Q: Arginine is the residue that stands out at this site, recurring across helices and loops near a pair of prolines. The target is a TIGR04222 domain-containing membrane protein from Streptomyces, possibly just one domain of it.

Target sequence: MGGTTRVPAEPHALALLRGGPRAAVVAAVLDLHLRGTVRAGRPGTMRTSGRTSGAPLPALTKAVHASLYRPAGLRQLLERRPVREALGTLRGDLAGAGLLRSFPPGRTRAGRRALRDLRARHPLPAAPDGLSAGDRVLLVALHGDRALTLLAPRFAREAGLTGRGGTTERELRGSWDRGGGGGGFTCGTV

Starting minibinder: SDEDEKGLDEVYDELFESPEDFRNPRALRRFKRLYHRYKRARRRGEDVGRLERRLLSIYYEIEASN

Predicted structure:
């Protein structure tokens, strides 16, 4: 069964597990958008639209908001140091829980099982009616672009969050490497 | 090597347990075809270093597309 494996409750952690650093930042940005603190700026960018107040934000979500001190696209957010540091910590937590492997970077059997079980409990609905903000973020974390297109299509399009917009191969690899991954191509050898 | 073999077998299991989680089906098909050639060569004791490098390159392409 997975024994002592802890499955994270936070949508951005589940997004990191499912789709990597980009997916985690998309979940964090959507969370901020639904709180009214981030909106789309120029095409493919995001900007702050209000202060974060009230309950504390998760570390990644806070780092993303702080990194929008000037408007930025998804690619730029992934390059910002506070975001990279928060992603590294989060990756370390998932690896410590046995859900991610270091080499080659990717999901363990326990991580894949956790995602499968969560998706079965939280299927993508036919229509977005009646979903809370929290449920929308969770569904995007678990189901990716399909959920994003269903639940926040205008924001996703305007902010450049779907498809390959704003993400480069180097940025993705850098984020995984920061998490202590395989240090390049060495399934134990060259 | 044994570590390359373990790593690539784990990658195969990850990719093909839920291939719908990955956004590059052409690269998935390429990985699968090459993986079967790699497994045959490995069973025969042939030098598989080139095949291993190619498989990991495709894997990183799949991850970059995600």

What kind of evidence is there on mutating this binder?

A: Every structure and outcome here is computed, and none is confirmed by experiment.

Q: The binder's last residue, Asn66, lightly brushes the target's Arg18, Gly19 and Arg22. What does N66L do?

A: Predicted binding is reduced, and the binder cannot be placed with confidence. Leucine may suit this polar edge poorly, though such faint contacts explain little.

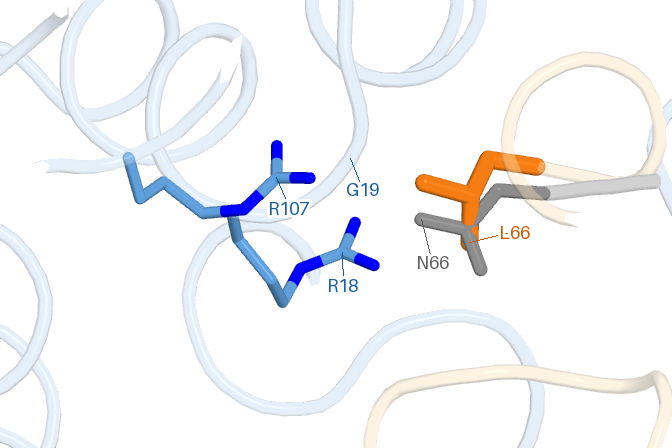
N66L beside the target's Arg18, Gly19 and Arg107, with the old side chain gray, the new one orange and target residues blue. Here and below, any dashes link polar atoms that lie close in one sampled model; only those that persist from model to model count as bonds in the text.

Q: Glu10, in the binder's first helix, grazes the target's Arg101 and Phe103. What about E10Q?

A: The modelled interaction gets weaker, with no reliable pose. Glutamine keeps the length but drops the charge, which probably matters among so many arginines.

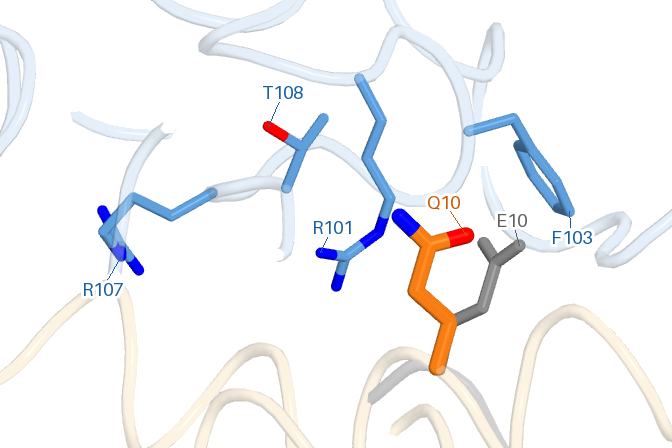
E10Q with the target's Arg101, Phe103 and Arg107.

Q: And E10D, at that same lightly touching position?

A: Predicted affinity is higher, making this the best design so far. Asp10 just reaches the target's Arg101 and Arg112, the binder shifts, and its Tyr60 now rests on the target's Pro104. The shorter acid may permit a better fit while keeping the charge.

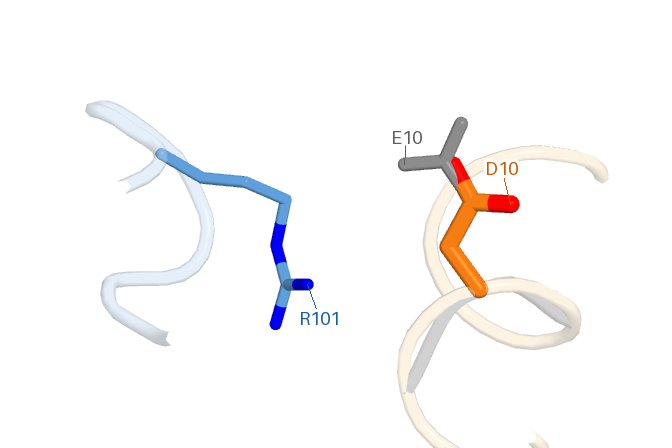
E10D near the target's Arg101.

Q: Next is R23K/R30L. The binder's loop residue Arg23 sits near the target's Arg22, forms a salt bridge with Asp145, and lies against Gly163, hydrogen bonding to its backbone. Arg30, in the binder's second helix, skims the target's Gly183.

A: The pair is predicted to destabilize the complex greatly, leaving no trustworthy pose. Lysine may not reproduce arginine's hydrogen bonding, but the two mutations cannot be separated.

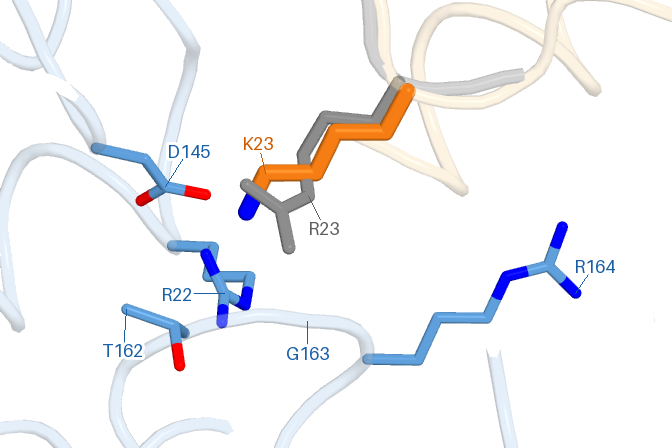
R23K with the target's Arg22, Asp145 and Gly163.

Q: What if R23D alone reverses the charge at that spot between the target's Arg22, Asp145 and Gly163?

A: Predicted binding is sharply reduced, and the placement is uncertain. A short acid would probably miss Gly163 and repel Asp145, so even this positive target does not welcome negative charge everywhere.

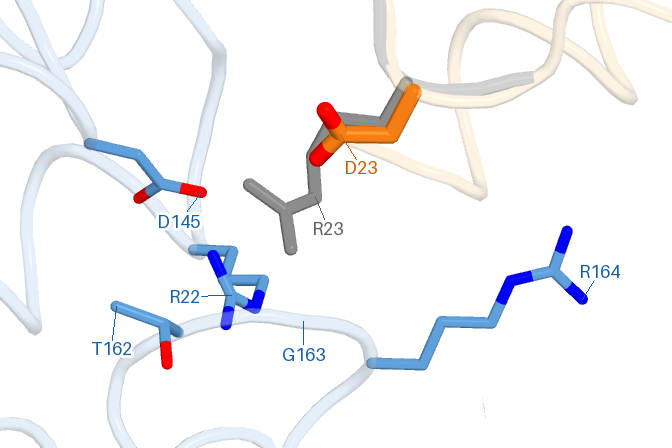
R23D among the target's Arg22, Asp145 and Gly163.

Q: R50F/R54K changes two residues in the binder's third helix that have no lasting contact with the target. Does it matter?

A: Predicted binding is essentially unchanged, and the pair is not kept. The pose moves, but neither new side chain settles on the target, which likely explains the indifference.

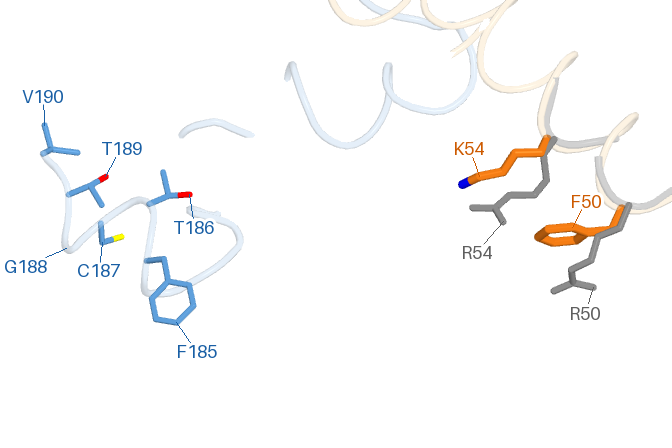
R50F/R54K with the target's segment from Phe185 to Val190.

Q: In D13Q/Y59F, the binder's Asp13 only grazes the target's Arg112. Tyr59, in the third helix, lies on the target's Pro104 and Pro105 and hydrogen bonds to Arg101 and the Pro105 backbone. How does it fare?

A: It is far inferior by the score, with no dependable pose. Phenylalanine lacks the hydroxyl for those hydrogen bonds, a plausible cause, though the charge lost at position 13 may contribute.

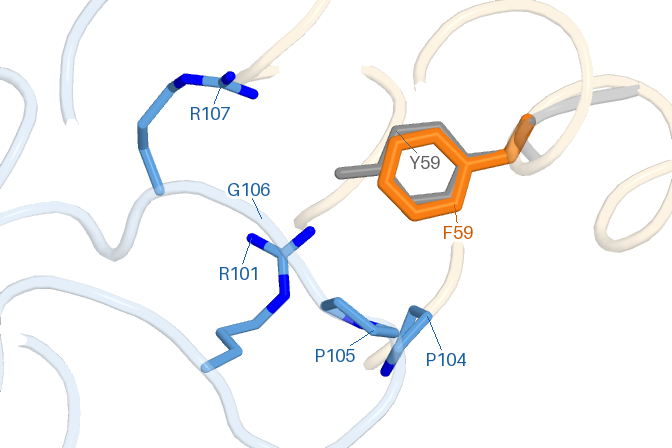
Y59F with the target's Arg101, Pro104 and Pro105.

Q: Glu14, in the binder's first helix, forms salt bridges with the target's Arg101 and Arg107, hydrogen bonds to the Arg107 backbone, and presses against Gly106, Arg107 and Arg112. What happens with E14I?

A: The modelled interaction gets much weaker, and no convincing pose emerges. Isoleucine offers neither charge nor side-chain hydrogen bonds, so this single mutation suggests that the acid is an anchor.

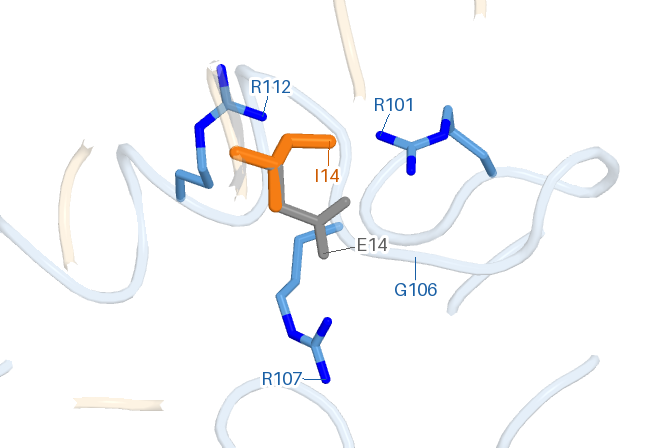
E14I among the target's Arg101, Gly106, Arg107 and Arg112.

Q: D10E/R23F lengthens the binder's acid near the target's Arg101 and Arg112, and puts a ring where Arg23 meets Asp145 and Gly163. What is the result?

A: Predicted affinity is much lower, and the binder's position is unresolved. This undoes the helpful E10D and removes Arg23's polar contacts, so both mutations may cost something.

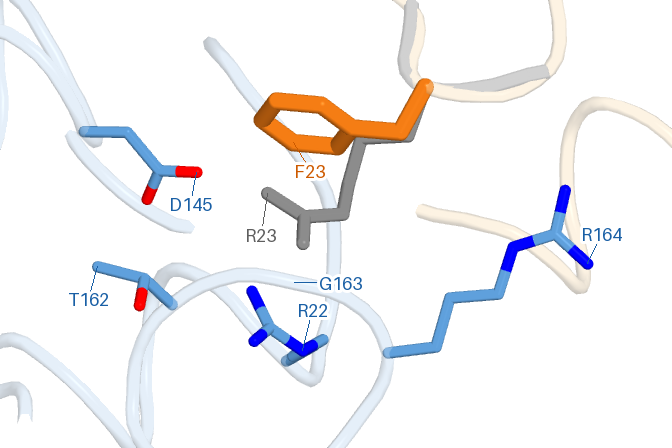
R23F beside the target's Arg22, Asp145 and Gly163.

Q: The binder's loop residue Asp21 has a salt bridge to the target's Arg119, and its third-helix Glu63 has one to Arg107. What about D21Q/E63Q?

A: Predicted binding is heavily reduced, without a credible pose. Neutral amides cannot form salt bridges, although it is unclear which loss matters more.

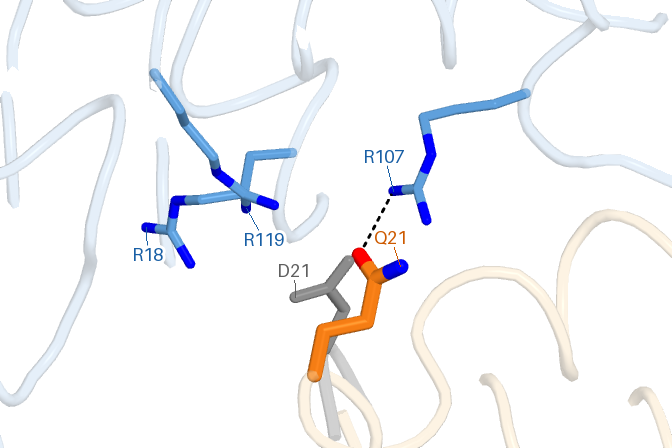
D21Q with the target's Arg18, Arg107 and Arg119.

Q: R23L/E63A replaces the binder's Arg23, which meets the target's Asp145 and Gly163, along with Glu63, the partner of Arg107. How does that compare?

A: It is inferior by the score. In a shifted pose, Leu23 nestles against the target's Arg22, Gly163 and Arg164, with a backbone hydrogen bond to Arg164. Ala63 makes no lasting contact, and the binder's Asp21 picks up Arg107. These gains apparently fall short of replacing what is lost.

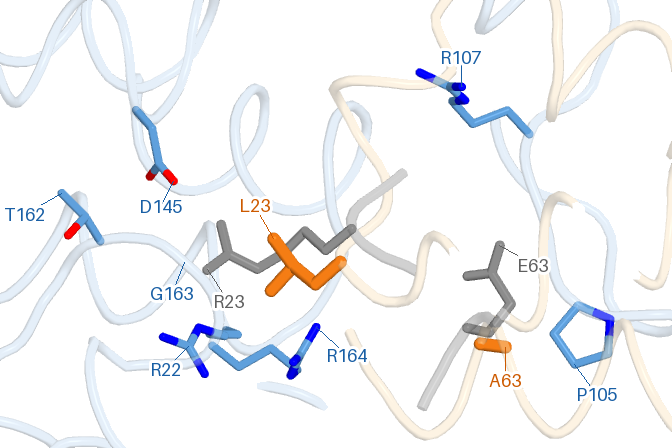
R23L/E63A with the target's Arg22, Arg107, Gly163 and Arg164.

Q: Then comes V11R/E63L. Val11, in the binder's first helix, rests on the target's Pro104, while Glu63 pairs with Arg107.

A: This is predicted to stabilize the complex and becomes the best design so far, retaining Asp10. Leu63 covers the target's Pro104, Pro105 and Gly106, while Arg11 sits near the like-charged Arg101. As the binder shifts, its Asp21 gains a salt bridge to Arg107 and its Arg23 leans on Arg22. Its Glu14 loses the Arg107 salt bridge, and its Leu56 leaves Pro104. Leucine on the nonpolar prolines is the likelier benefit, but neither mutation is tested alone.

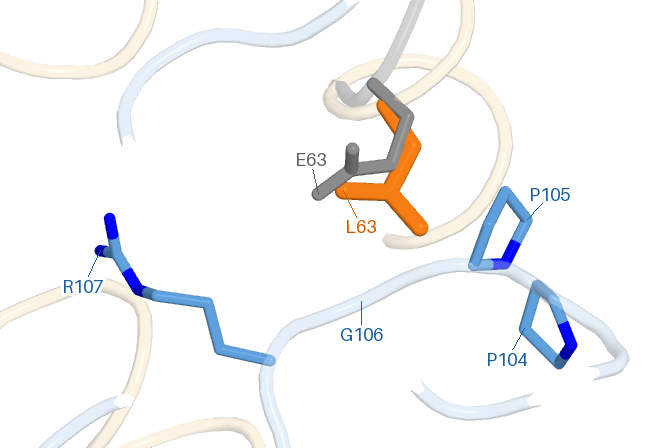
E63L against the target's Pro104, Pro105, Gly106 and Arg107.

Q: The binder's Asp21 now forms salt bridges with the target's Arg18, Arg107 and Arg119. Its Arg23 lies against Arg22 and Gly163, near Arg164. What does D21N/R23I do?

A: The modelled interaction gets far weaker, with no reliable placement. Asparagine has aspartate's shape without its charge, which probably matters in this arginine cluster, though Ile23 may also fit badly.

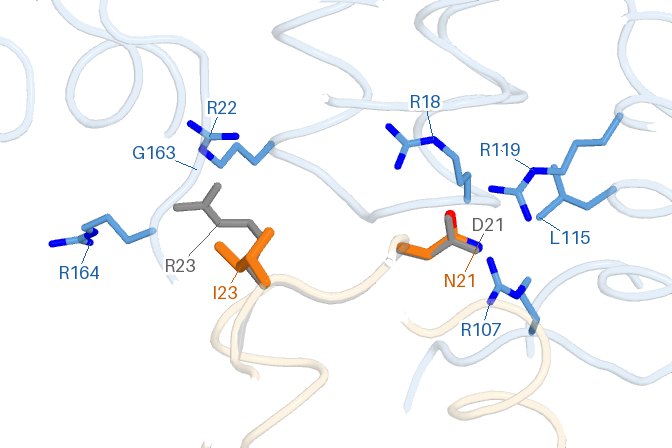
D21N/R23I with the target's Arg18, Arg22, Arg107, Arg119 and Gly163.

Q: And D21T/R23K, which replaces the same acid in that cluster but keeps a positive charge beside the target's Gly163?

A: Predicted affinity is again much lower, and the pose is in doubt. Threonine cannot supply the salt bridges either, and lysine does not rescue the design, though the share of each is unknown.

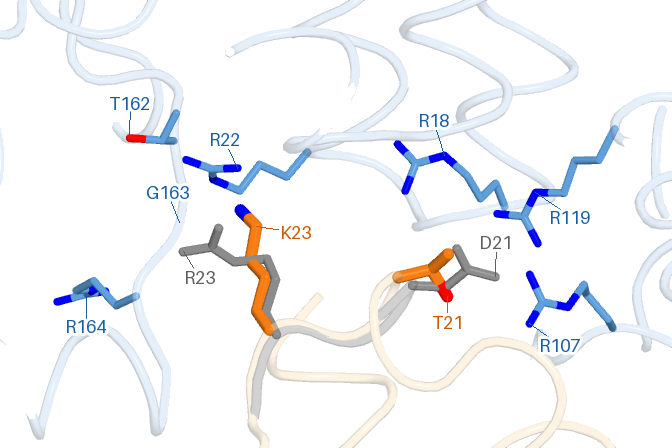
D21T/R23K with the target's Arg18, Arg22, Arg107, Arg119 and Gly163.

Q: For D4I/F22Y, Asp4 in the binder's first helix has no stable target contact, and its loop residue Phe22 just brushes the target's Arg107. What follows?

A: Predicted binding is improved, and both mutations join the best design so far. Tyr22 hydrogen bonds to Arg107, while Ile4 stays off the interface. The pose adjusts, giving the binder's Asp10 salt bridges to the target's Arg101 and Arg112. The added hydroxyl seems the likely cause, although an indirect effect of Ile4 remains possible.

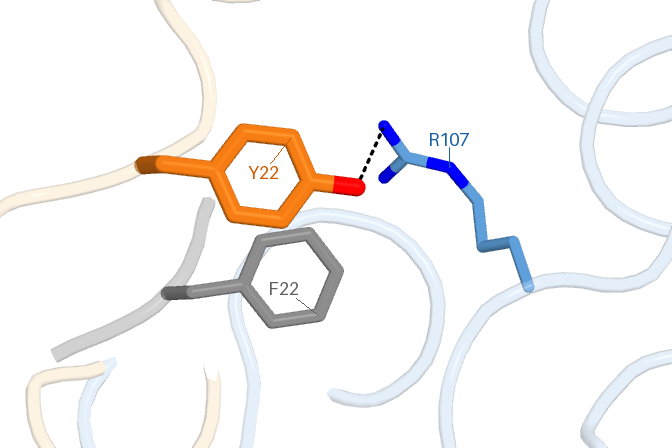
F22Y beside the target's Arg107.

Q: Glu17, in the binder's first helix, lies against the target's Arg112 and forms salt bridges with it and Arg116. The third helix's Glu61 has no persistent contact. What about E17V/E61W?

A: The pair is predicted to destabilize the complex severely, and no firm pose is found. Losing Glu17's salt bridges is the simplest explanation, though a bulky tryptophan and less negative charge overall could add to it.

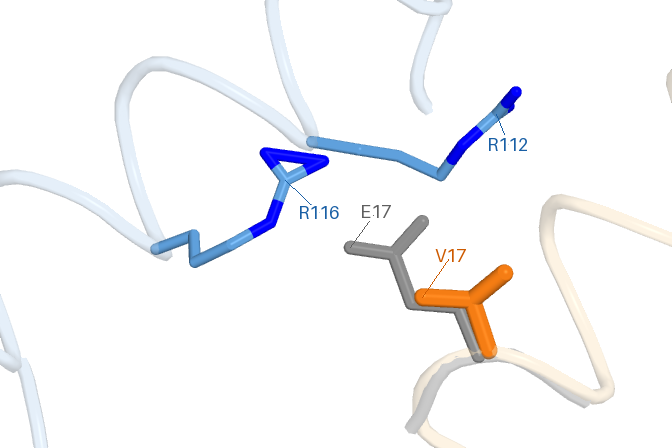
E17V with the target's Arg112 and Arg116.

Q: Which design is best overall?

A: The one carrying D4I, E10D, V11R, F22Y and E63L. Its predicted binding is greatly improved over the start, and its interface is modelled with confidence.

Final sequence: SDEIEKGLDDRYDELFESPEDYRNPRALRRFKRLYHRYKRARRRGEDVGRLERRLLSIYYEILASN

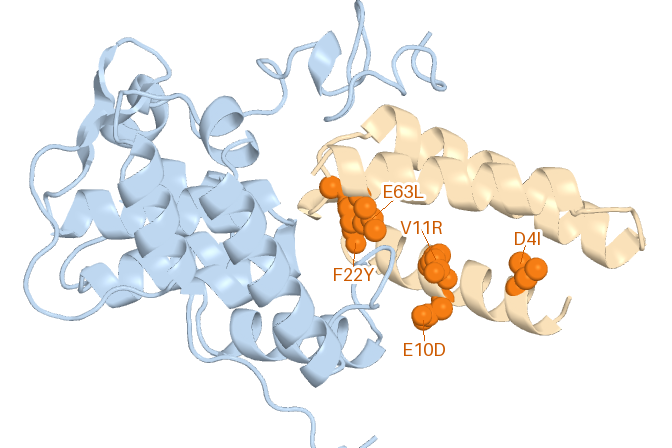
The whole final complex, with the target pale blue, the binder pale orange and side chains that differ from the start as orange spheres.

Q: So what does this target want from a binder?

A: The predictions favor a run of acids facing its arginines: the binder's Asp10 toward Arg101, Arg109 and Arg112, Glu14 toward Arg101 and the Arg107 backbone, Glu17 toward Arg112 and Arg116, and Asp21 toward Arg107 and Arg119. Single mutations support positions 10 and 14, while the case for 17 and 21 rests on pairs.

They also favor covering the target's proline loop around Pro104 with the binder's Tyr59, Tyr60 and Leu63, and offering tyrosine hydroxyls from position 59 to Arg101 and from position 22 to Arg107. Arginine remains the preferred residue at binder position 23, where it ends up hydrogen bonding to the target's Thr167 and the Gly163 backbone. The changes they argue against are neutralizing that run of acids, putting an acid at position 23, and placing leucine at position 66, where asparagine finally hydrogen bonds to the backbone of the target's Gly19.